# Mutating a nanobody against CbpM

The starting design is a 117-residue nanobody (VHH) modelled against the chaperone modulatory protein CbpM from Betaproteobacteria. All structures and binding effects here are computed, not measured.

Target sequence: MSEHEIKTQFTLEELARLCAVEQEWVVHHVEEGLLIAAAGEPRFTVTTLVRARRIRQIERDYDAVPELAALVADLLEELDARRSHSR

Starting nanobody: QVQLQESGGGLVQPGGSLRLSCAASGFTFSTYALRWYRQAPGEEREFVAFISPIVGRINYADSVKGRFTISRDNGKNTLYLQMNSLKPEDTAVYFCVAKTLYGEQSWGQGTQVTVSS

Here is the predicted structure of the unmutated complex.
Amino acid sequence: MSEHEIKTQFTLEELARLCAVEQEWVVHHVEEGLLIAAAGEPRFTVTTLVRARRIRQIERDYDAVPELAALVADLLEELDARRSHSR
Amino acid sequence: QVQLQESGGGLVQPGGSLRLSCAASGFTFSTYALRWYRQAPGEEREFVAFISPIVGRINYADSVKGRFTISRDNGKNTLYLQMNSLKPEDTAVYFCVAKTLYGEQSWGQGTQVTVSS
């Protein structure tokens, strides 16, 4: 049968596992304002998961500091929005 | 090498408003990731608000969302924090922080905000 319940929200532990990072990495990026976390549990959305994996990949593949990786992620999100929505 | 100078702190009653400014000198302001942090006596520094370079993406700590507004004026090299509906728990020294795309970080000296009856 098809997936009726698609996981759309994640705890800190789940997000870190899915990004292959330590929980400290996630906490740091939230504290720096580079990722969004909700006050309650679960704290993270699918949108945040996609962004976090993108930031981590850029940091790793280009040896980029978090600010540069986040800027690249921002620009990619802008491009995605333009392709998906008329402008 | 970026020098930051905060202003606009002071004493205000609960429910009041303050507008903090952070004047930057030096290099290309528009490429800086800019943040406000705060620190109450005996507590660790706490993230308040972030505004990204270029795209202008904005994030807030949950505790201030809906009450505080971060903005930047690249023409004046100035970062702002509009604080409305202030509560005693907002009492802290507020710092502006600039981070370059190369990882360099600069902190302002801080400005005191006190919310008290």

Numbering is sequential along each chain, rather than an antibody scheme. The nanobody sits across acidic helical surfaces and a neighbouring loop. Its R35 (CDR1) and K99 (CDR3) form salt bridges with target E32 and E67, while framework residues Y37, F47 and D62 meet the target stretch from E31 to A39. In CDR2, F50 and N59 contact the target loop around G33, and V55 and R57 meet target D74. Binder I54 and L101 both rest on target L71.

Each variant is compared with the parent, meaning the best design so far. All mutations are in the binder.

## L101Y

The L101Y substitution is predicted to enhance affinity. This CDR3 position trades leucine's contact with target L71 for tyrosine's contact with target L68, plus a backbone-to-backbone hydrogen bond there. That bond needs no particular side chain, so the benefit may come from how the loop settles. Binder D62 also picks up target A38, while binder R35 loses its packing on target E32. Y101 is carried forward.

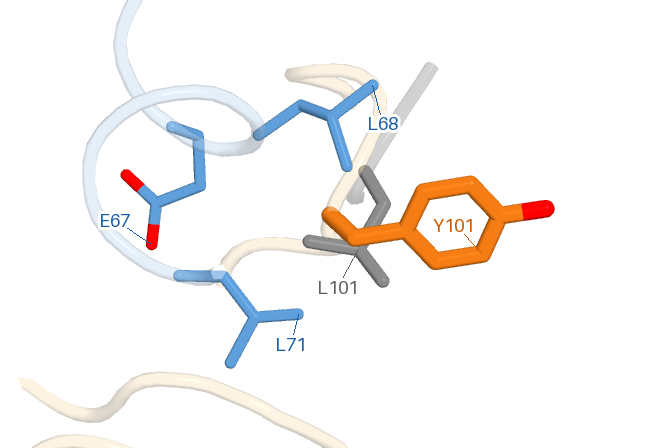
L101Y near target E67, L68 and L71, with the old side chain in gray, the new one in orange and target residues in blue. These views use one predicted model apiece and draw its polar contacts as dashes; the discussion ignores those that don't recur across predictions.

## G103E

With G103E, the binder falls far behind the parent in the predictions. This CDR3 glycine only grazes target V65 and E67. Glutamate adds bulk and negative charge near an acidic residue, but the variant has no reliable pose in which to check either effect.

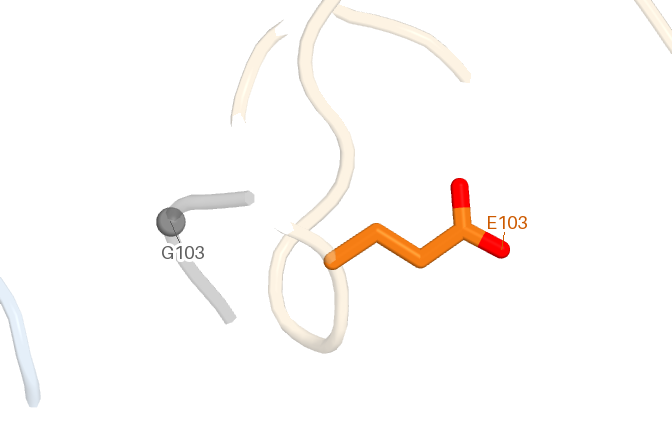
G103E laid onto the earlier design's pose, with no target residue close enough to draw.

## A33N

Adding A33N should make binding weaker. The CDR1 alanine just brushes target E67. Asparagine could in principle donate a hydrogen bond there, but the model finds no convincing placement for the variant. A larger polar group may fit poorly.

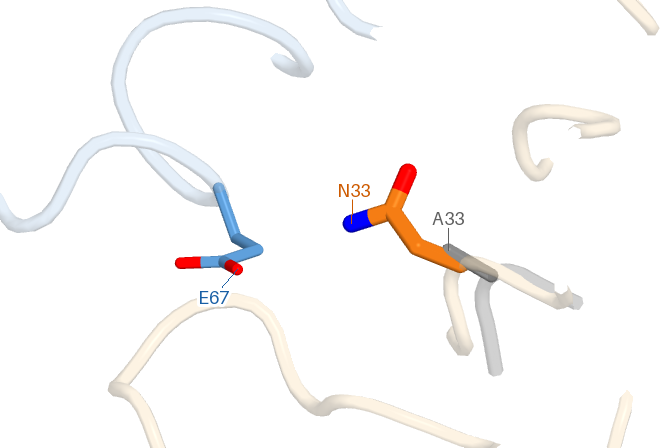
A33N beside target E67.

## S52D

Predicted binding drops sharply with S52D. The CDR2 serine lies at the edge of contact with target D74, so aspartate would bring two carboxylates close together. Repulsion is a reasonable guess, though the variant's pose is too uncertain to show it.

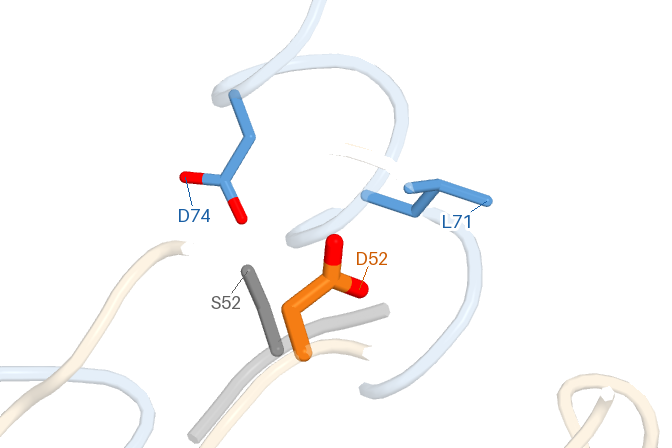
S52D with target L71 and D74.

## F50I

F50I is beneficial for modelled binding. The CDR2 phenylalanine lies against target G33 and L34, whereas isoleucine keeps only G33. Losing a contact does not explain a gain, but a more compact hydrophobic side chain may sit more comfortably against this loop. The parent now carries I50 and Y101.

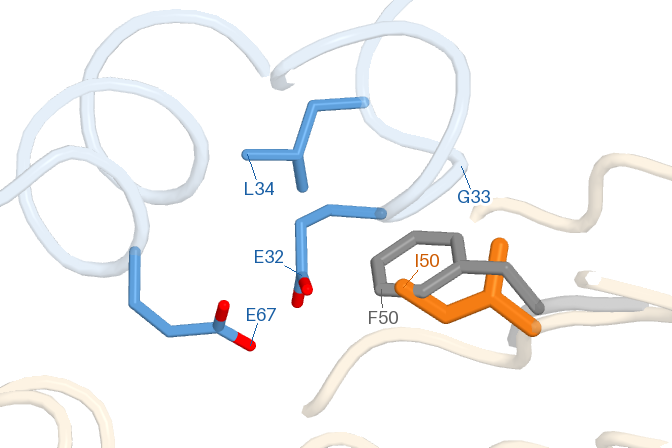
F50I with target E32, G33, L34 and E67.

## A33N again

On this parent, the computed outcome for A33N is a large loss. Asparagine skims target E67 much as alanine does, and binder K99 regains a salt bridge to E67 that the parent lacks. These contacts do not account for the result.

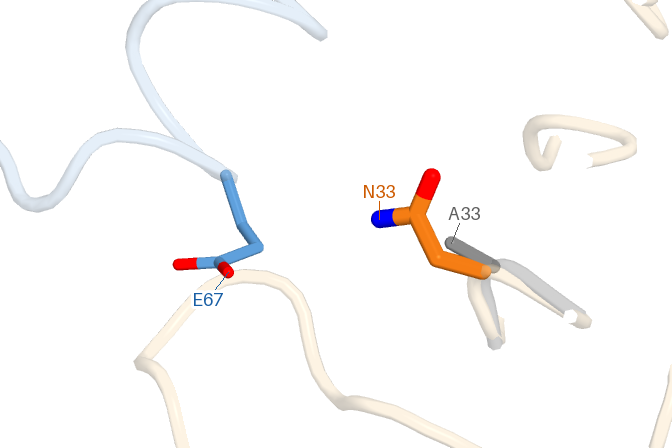
A33N next to target E67.

## I54T

The I54T substitution greatly reduces predicted affinity. In CDR2, isoleucine rests on target L71, while threonine shifts to target L75. Both partners are leucines on the same helix, so a smaller, more polar side chain probably covers this greasy surface less well.

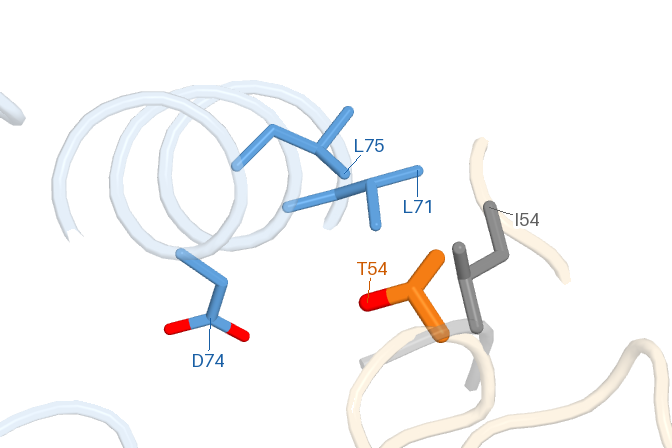
I54T with target L71, D74 and L75.

## G103E again

Retested on the current parent, G103E underperforms it in the model. Where glycine makes only glancing contact, glutamate presses on target V65 and E67 and hydrogen-bonds to the E67 backbone. It also brings its charge close to that of E67, which may outweigh the added contacts.

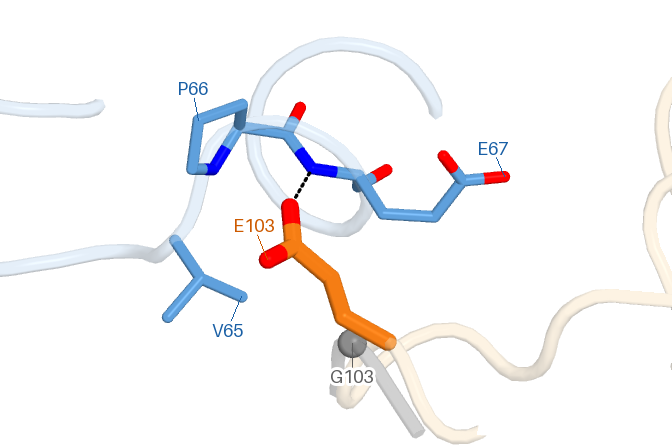
G103E with target V65, P66 and E67.

## A33N and G103E

Adding A33N and G103E together should make binding much weaker. Binder N33 now packs against target E67 and hydrogen-bonds to it, while binder E103 leans on target V65. Both touch the target more than the residues they replace, yet the pair fails to rescue two individually unfavorable mutations.

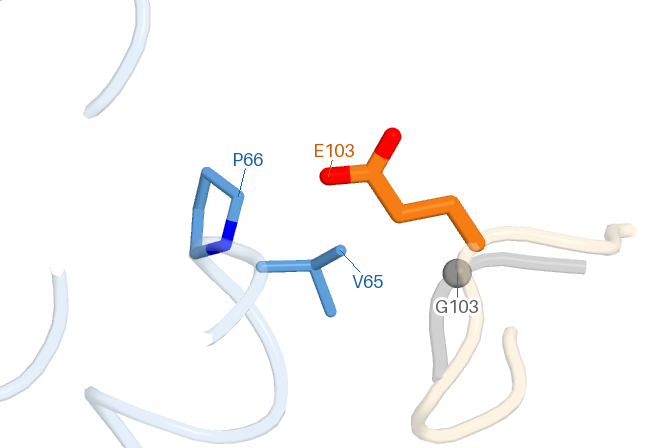
G103E in the double variant, with target V65 and P66.

## I58T

Predicted binding goes down with I58T. Neither residue at this CDR2 position keeps a consistent contact with the target, so the interface offers no direct explanation. An effect on the support of CDR2 is possible.

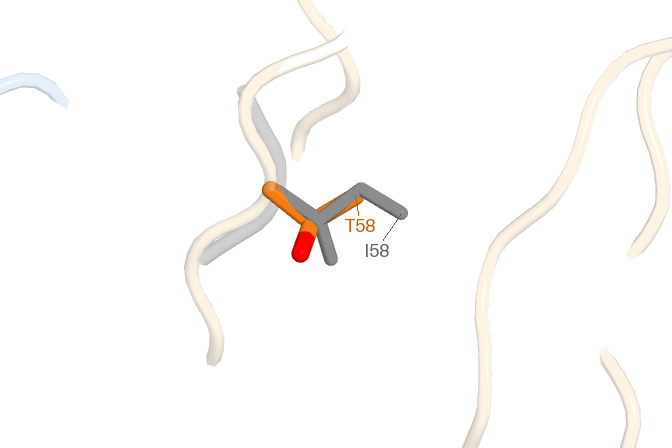
I58T, with no target residue near enough to draw.

## I50P

I50P is very harmful to modelled binding. Isoleucine sits against target G33, and the proline variant yields no dependable pose. Proline removes a backbone NH and restricts backbone geometry, so it may distort the strand at the base of CDR2.

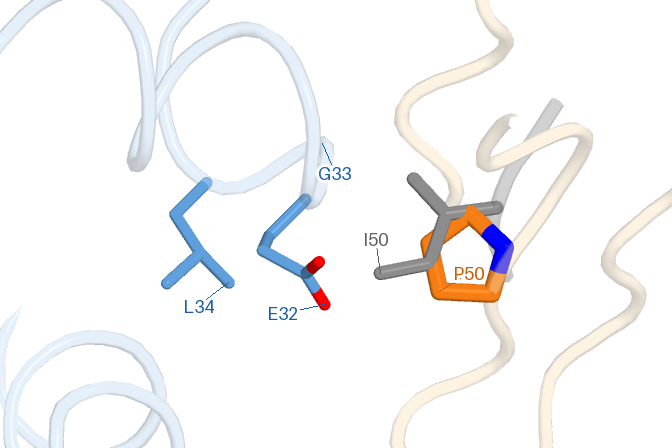
I50P with target E32, G33 and L34.

## G103Y

Relative to the parent, the computed outcome for G103Y is a loss. Tyrosine makes no lasting target contact in place of glycine's light touch on target V65 and E67. Binder Y101 also loses its backbone hydrogen bond to target L68. Since both charged and uncharged replacements fare worse, CDR3 may depend on glycine's small size or backbone freedom.

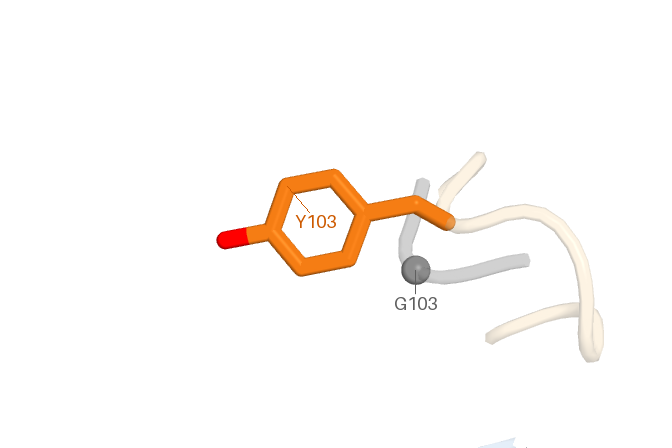
G103Y, with no target residue within drawing range.

## K99Q

The K99Q substitution strongly reduces predicted affinity. In the parent, this CDR3 lysine forms a salt bridge with target E32 and lies against target E67. Glutamine is polar but neutral, and the variant cannot be placed reliably. Positive charge between these glutamates seems important.

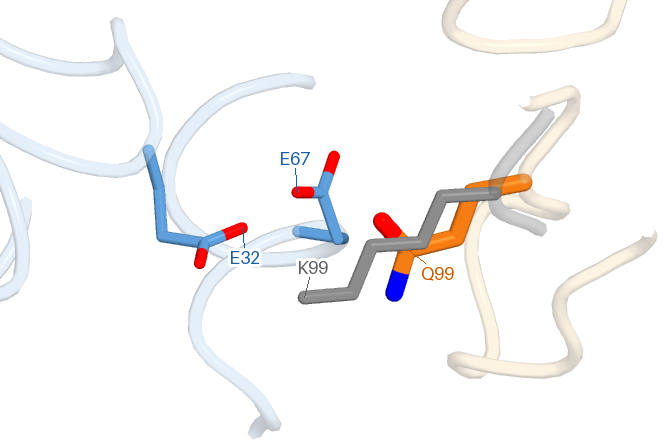
K99Q with target E32 and E67.

## R35H

With R35H, the binder is predicted to perform far below the parent. Histidine keeps this CDR1 position's hydrogen bond to the target E32 backbone, but loses arginine's salt bridges to target E32 and E67. Binder F47 and K99 also stop packing on those two residues, respectively. A shorter, mostly neutral side chain apparently cannot hold the acidic patch.

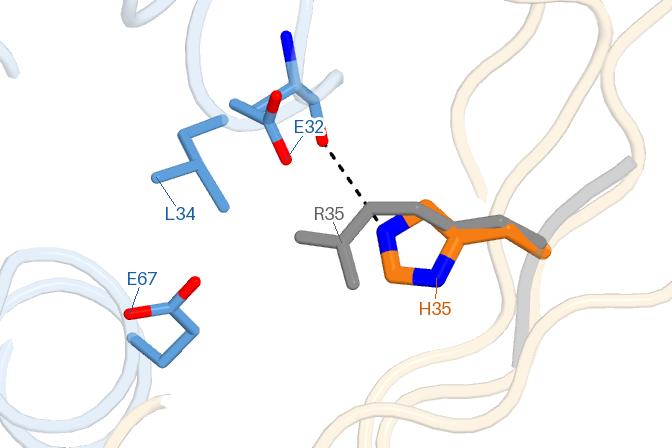
R35H with target E32, L34 and E67.

## V55T

Adding V55T should weaken binding. Valine and threonine have similar shapes, and both rest on target D74 from CDR2. The new hydroxyl finds no hydrogen bond to the target, so it may cost desolvation without repayment. The unchanged contact leaves that uncertain.

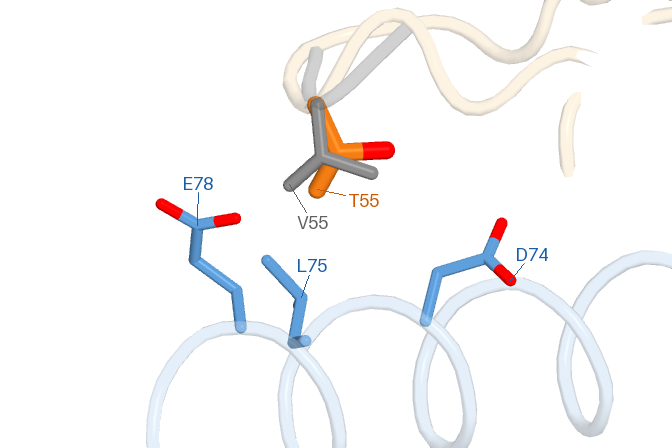
V55T with target D74, L75 and E78.

## I50F and Y101F

Predicted binding falls steeply with I50F and Y101F together. Binder F50 regains target L34 alongside G33, and binder F101 keeps the backbone hydrogen bond to target L68 while packing against it. Meanwhile, binder S52 loses a hydrogen bond that it makes to target D74 in the parent. The result fits the earlier preference for I50, but does not isolate the effect of removing the tyrosine hydroxyl.

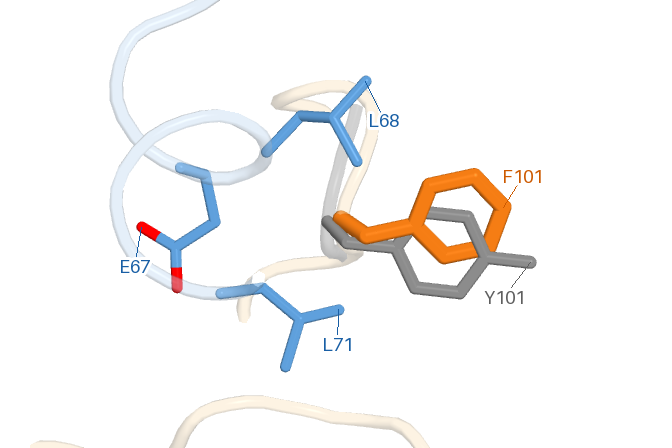
Y101F in the double variant, with target E67, L68 and L71.

## R35N

R35N is strongly detrimental in the predictions. Asparagine lacks the reach and charge behind arginine's salt bridges to target E32 and E67, and no trustworthy pose emerges. Together with R35H, this points to a need for a long, positive side chain.

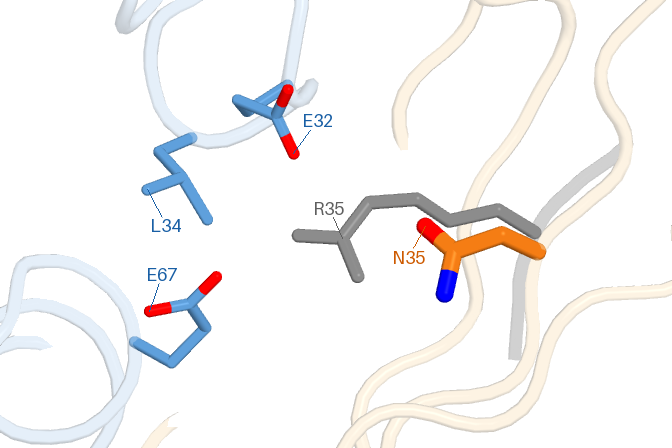
R35N with target E32, L34 and E67.

## R57W and Y101E

The computed outcome for R57W with Y101E is a gain over the parent. In CDR2, arginine forms a salt bridge with target D74 and a hydrogen bond to the target G33 backbone, but also sits near positively charged target R51. Tryptophan gives up both bonds, removes the like-charge pairing, and spreads over target L34 and I36 as well as R51 and D74. A broad ring plausibly suits this mixed surface.

Binder E101 keeps the backbone hydrogen bond to target L68 and adds packing there. Elsewhere, binder Y37 loses its hydrogen bond to target E32, and binder F47 loses contact with target E31. This variant cannot divide the credit between the mutations, and both are carried forward.

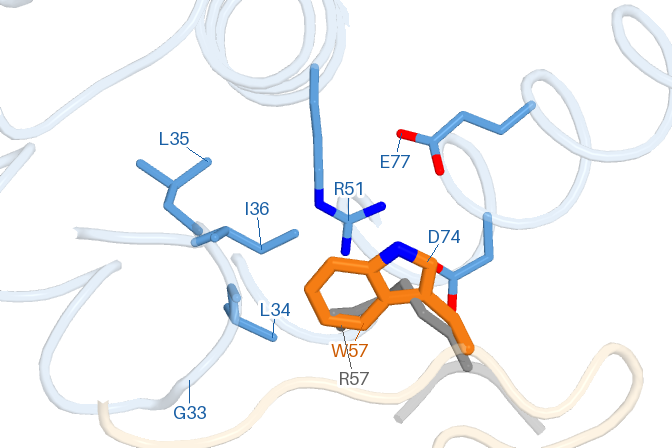
R57W in the double variant, with target G33, L34, L35, I36, R51, D74 and E77.

## E101Y

The E101Y substitution sharply reduces predicted affinity. Tyrosine contacts target L68 and L71, and binder Y37 recovers its hydrogen bond to target E32, but the backbone bond from position 101 to target L68 disappears. With W57 present, glutamate is therefore preferred, perhaps because it lets CDR3 keep that bond. It makes no salt bridge to the target, and W57's own contribution remains unresolved.

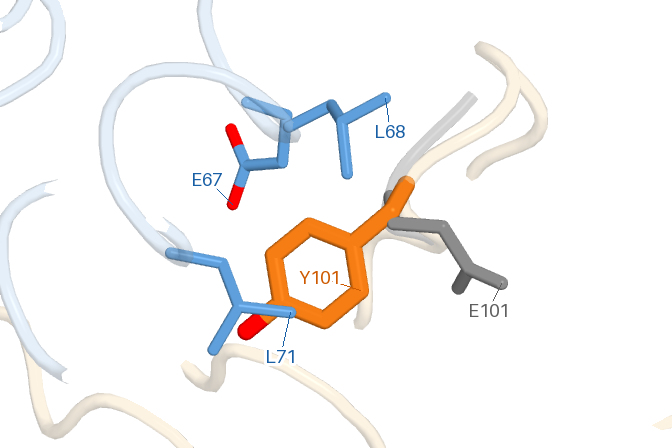
E101Y with target E67, L68 and L71.

## What the predictions favor against CbpM

The best design carries F50I, R57W and L101E. It is predicted to bind far better than the starting nanobody, with moderate confidence in the modelled interface.

Final nanobody: QVQLQESGGGLVQPGGSLRLSCAASGFTFSTYALRWYRQAPGEEREFVAIISPIVGWINYADSVKGRFTISRDNGKNTLYLQMNSLKPEDTAVYFCVAKTEYGEQSWGQGTQVTVSS

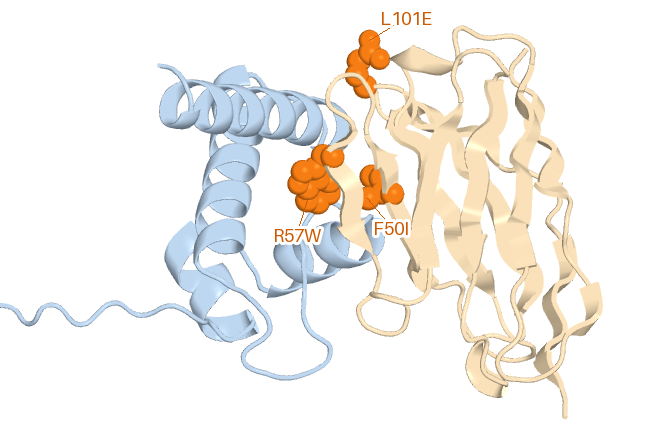
The final complex, with the target in pale blue, the binder in pale orange and side chains that differ from the start as orange spheres.

The predictions favor long, positive side chains facing target E32 and E67, supplied by binder R35 and K99. They also favor a CDR3 backbone hydrogen bond to target L68, with glutamate at binder position 101 when W57 is present.

Against the target's G33 loop, isoleucine is preferred at binder position 50, and W57 covers the adjoining surface, though it is supported only as part of a pair. Binder Y37, N59 and D62 hold the target backbone through hydrogen bonds, with F47 packing alongside, but none of these is tested by mutation. Near target D74, the model favors neutral S52 and hydrophobic V55. Binder I54 and I58 are also worth keeping, although neither has a steady target contact in the final model.

The changes to avoid are neutralizing binder positions 35 or 99, enlarging A33 or G103, placing an acid at 52, putting proline at 50, and swapping the hydrophobic residues at 54, 55 or 58 for threonine. Extra contacts alone are a poor guide, since several variants add them and still lose predicted affinity.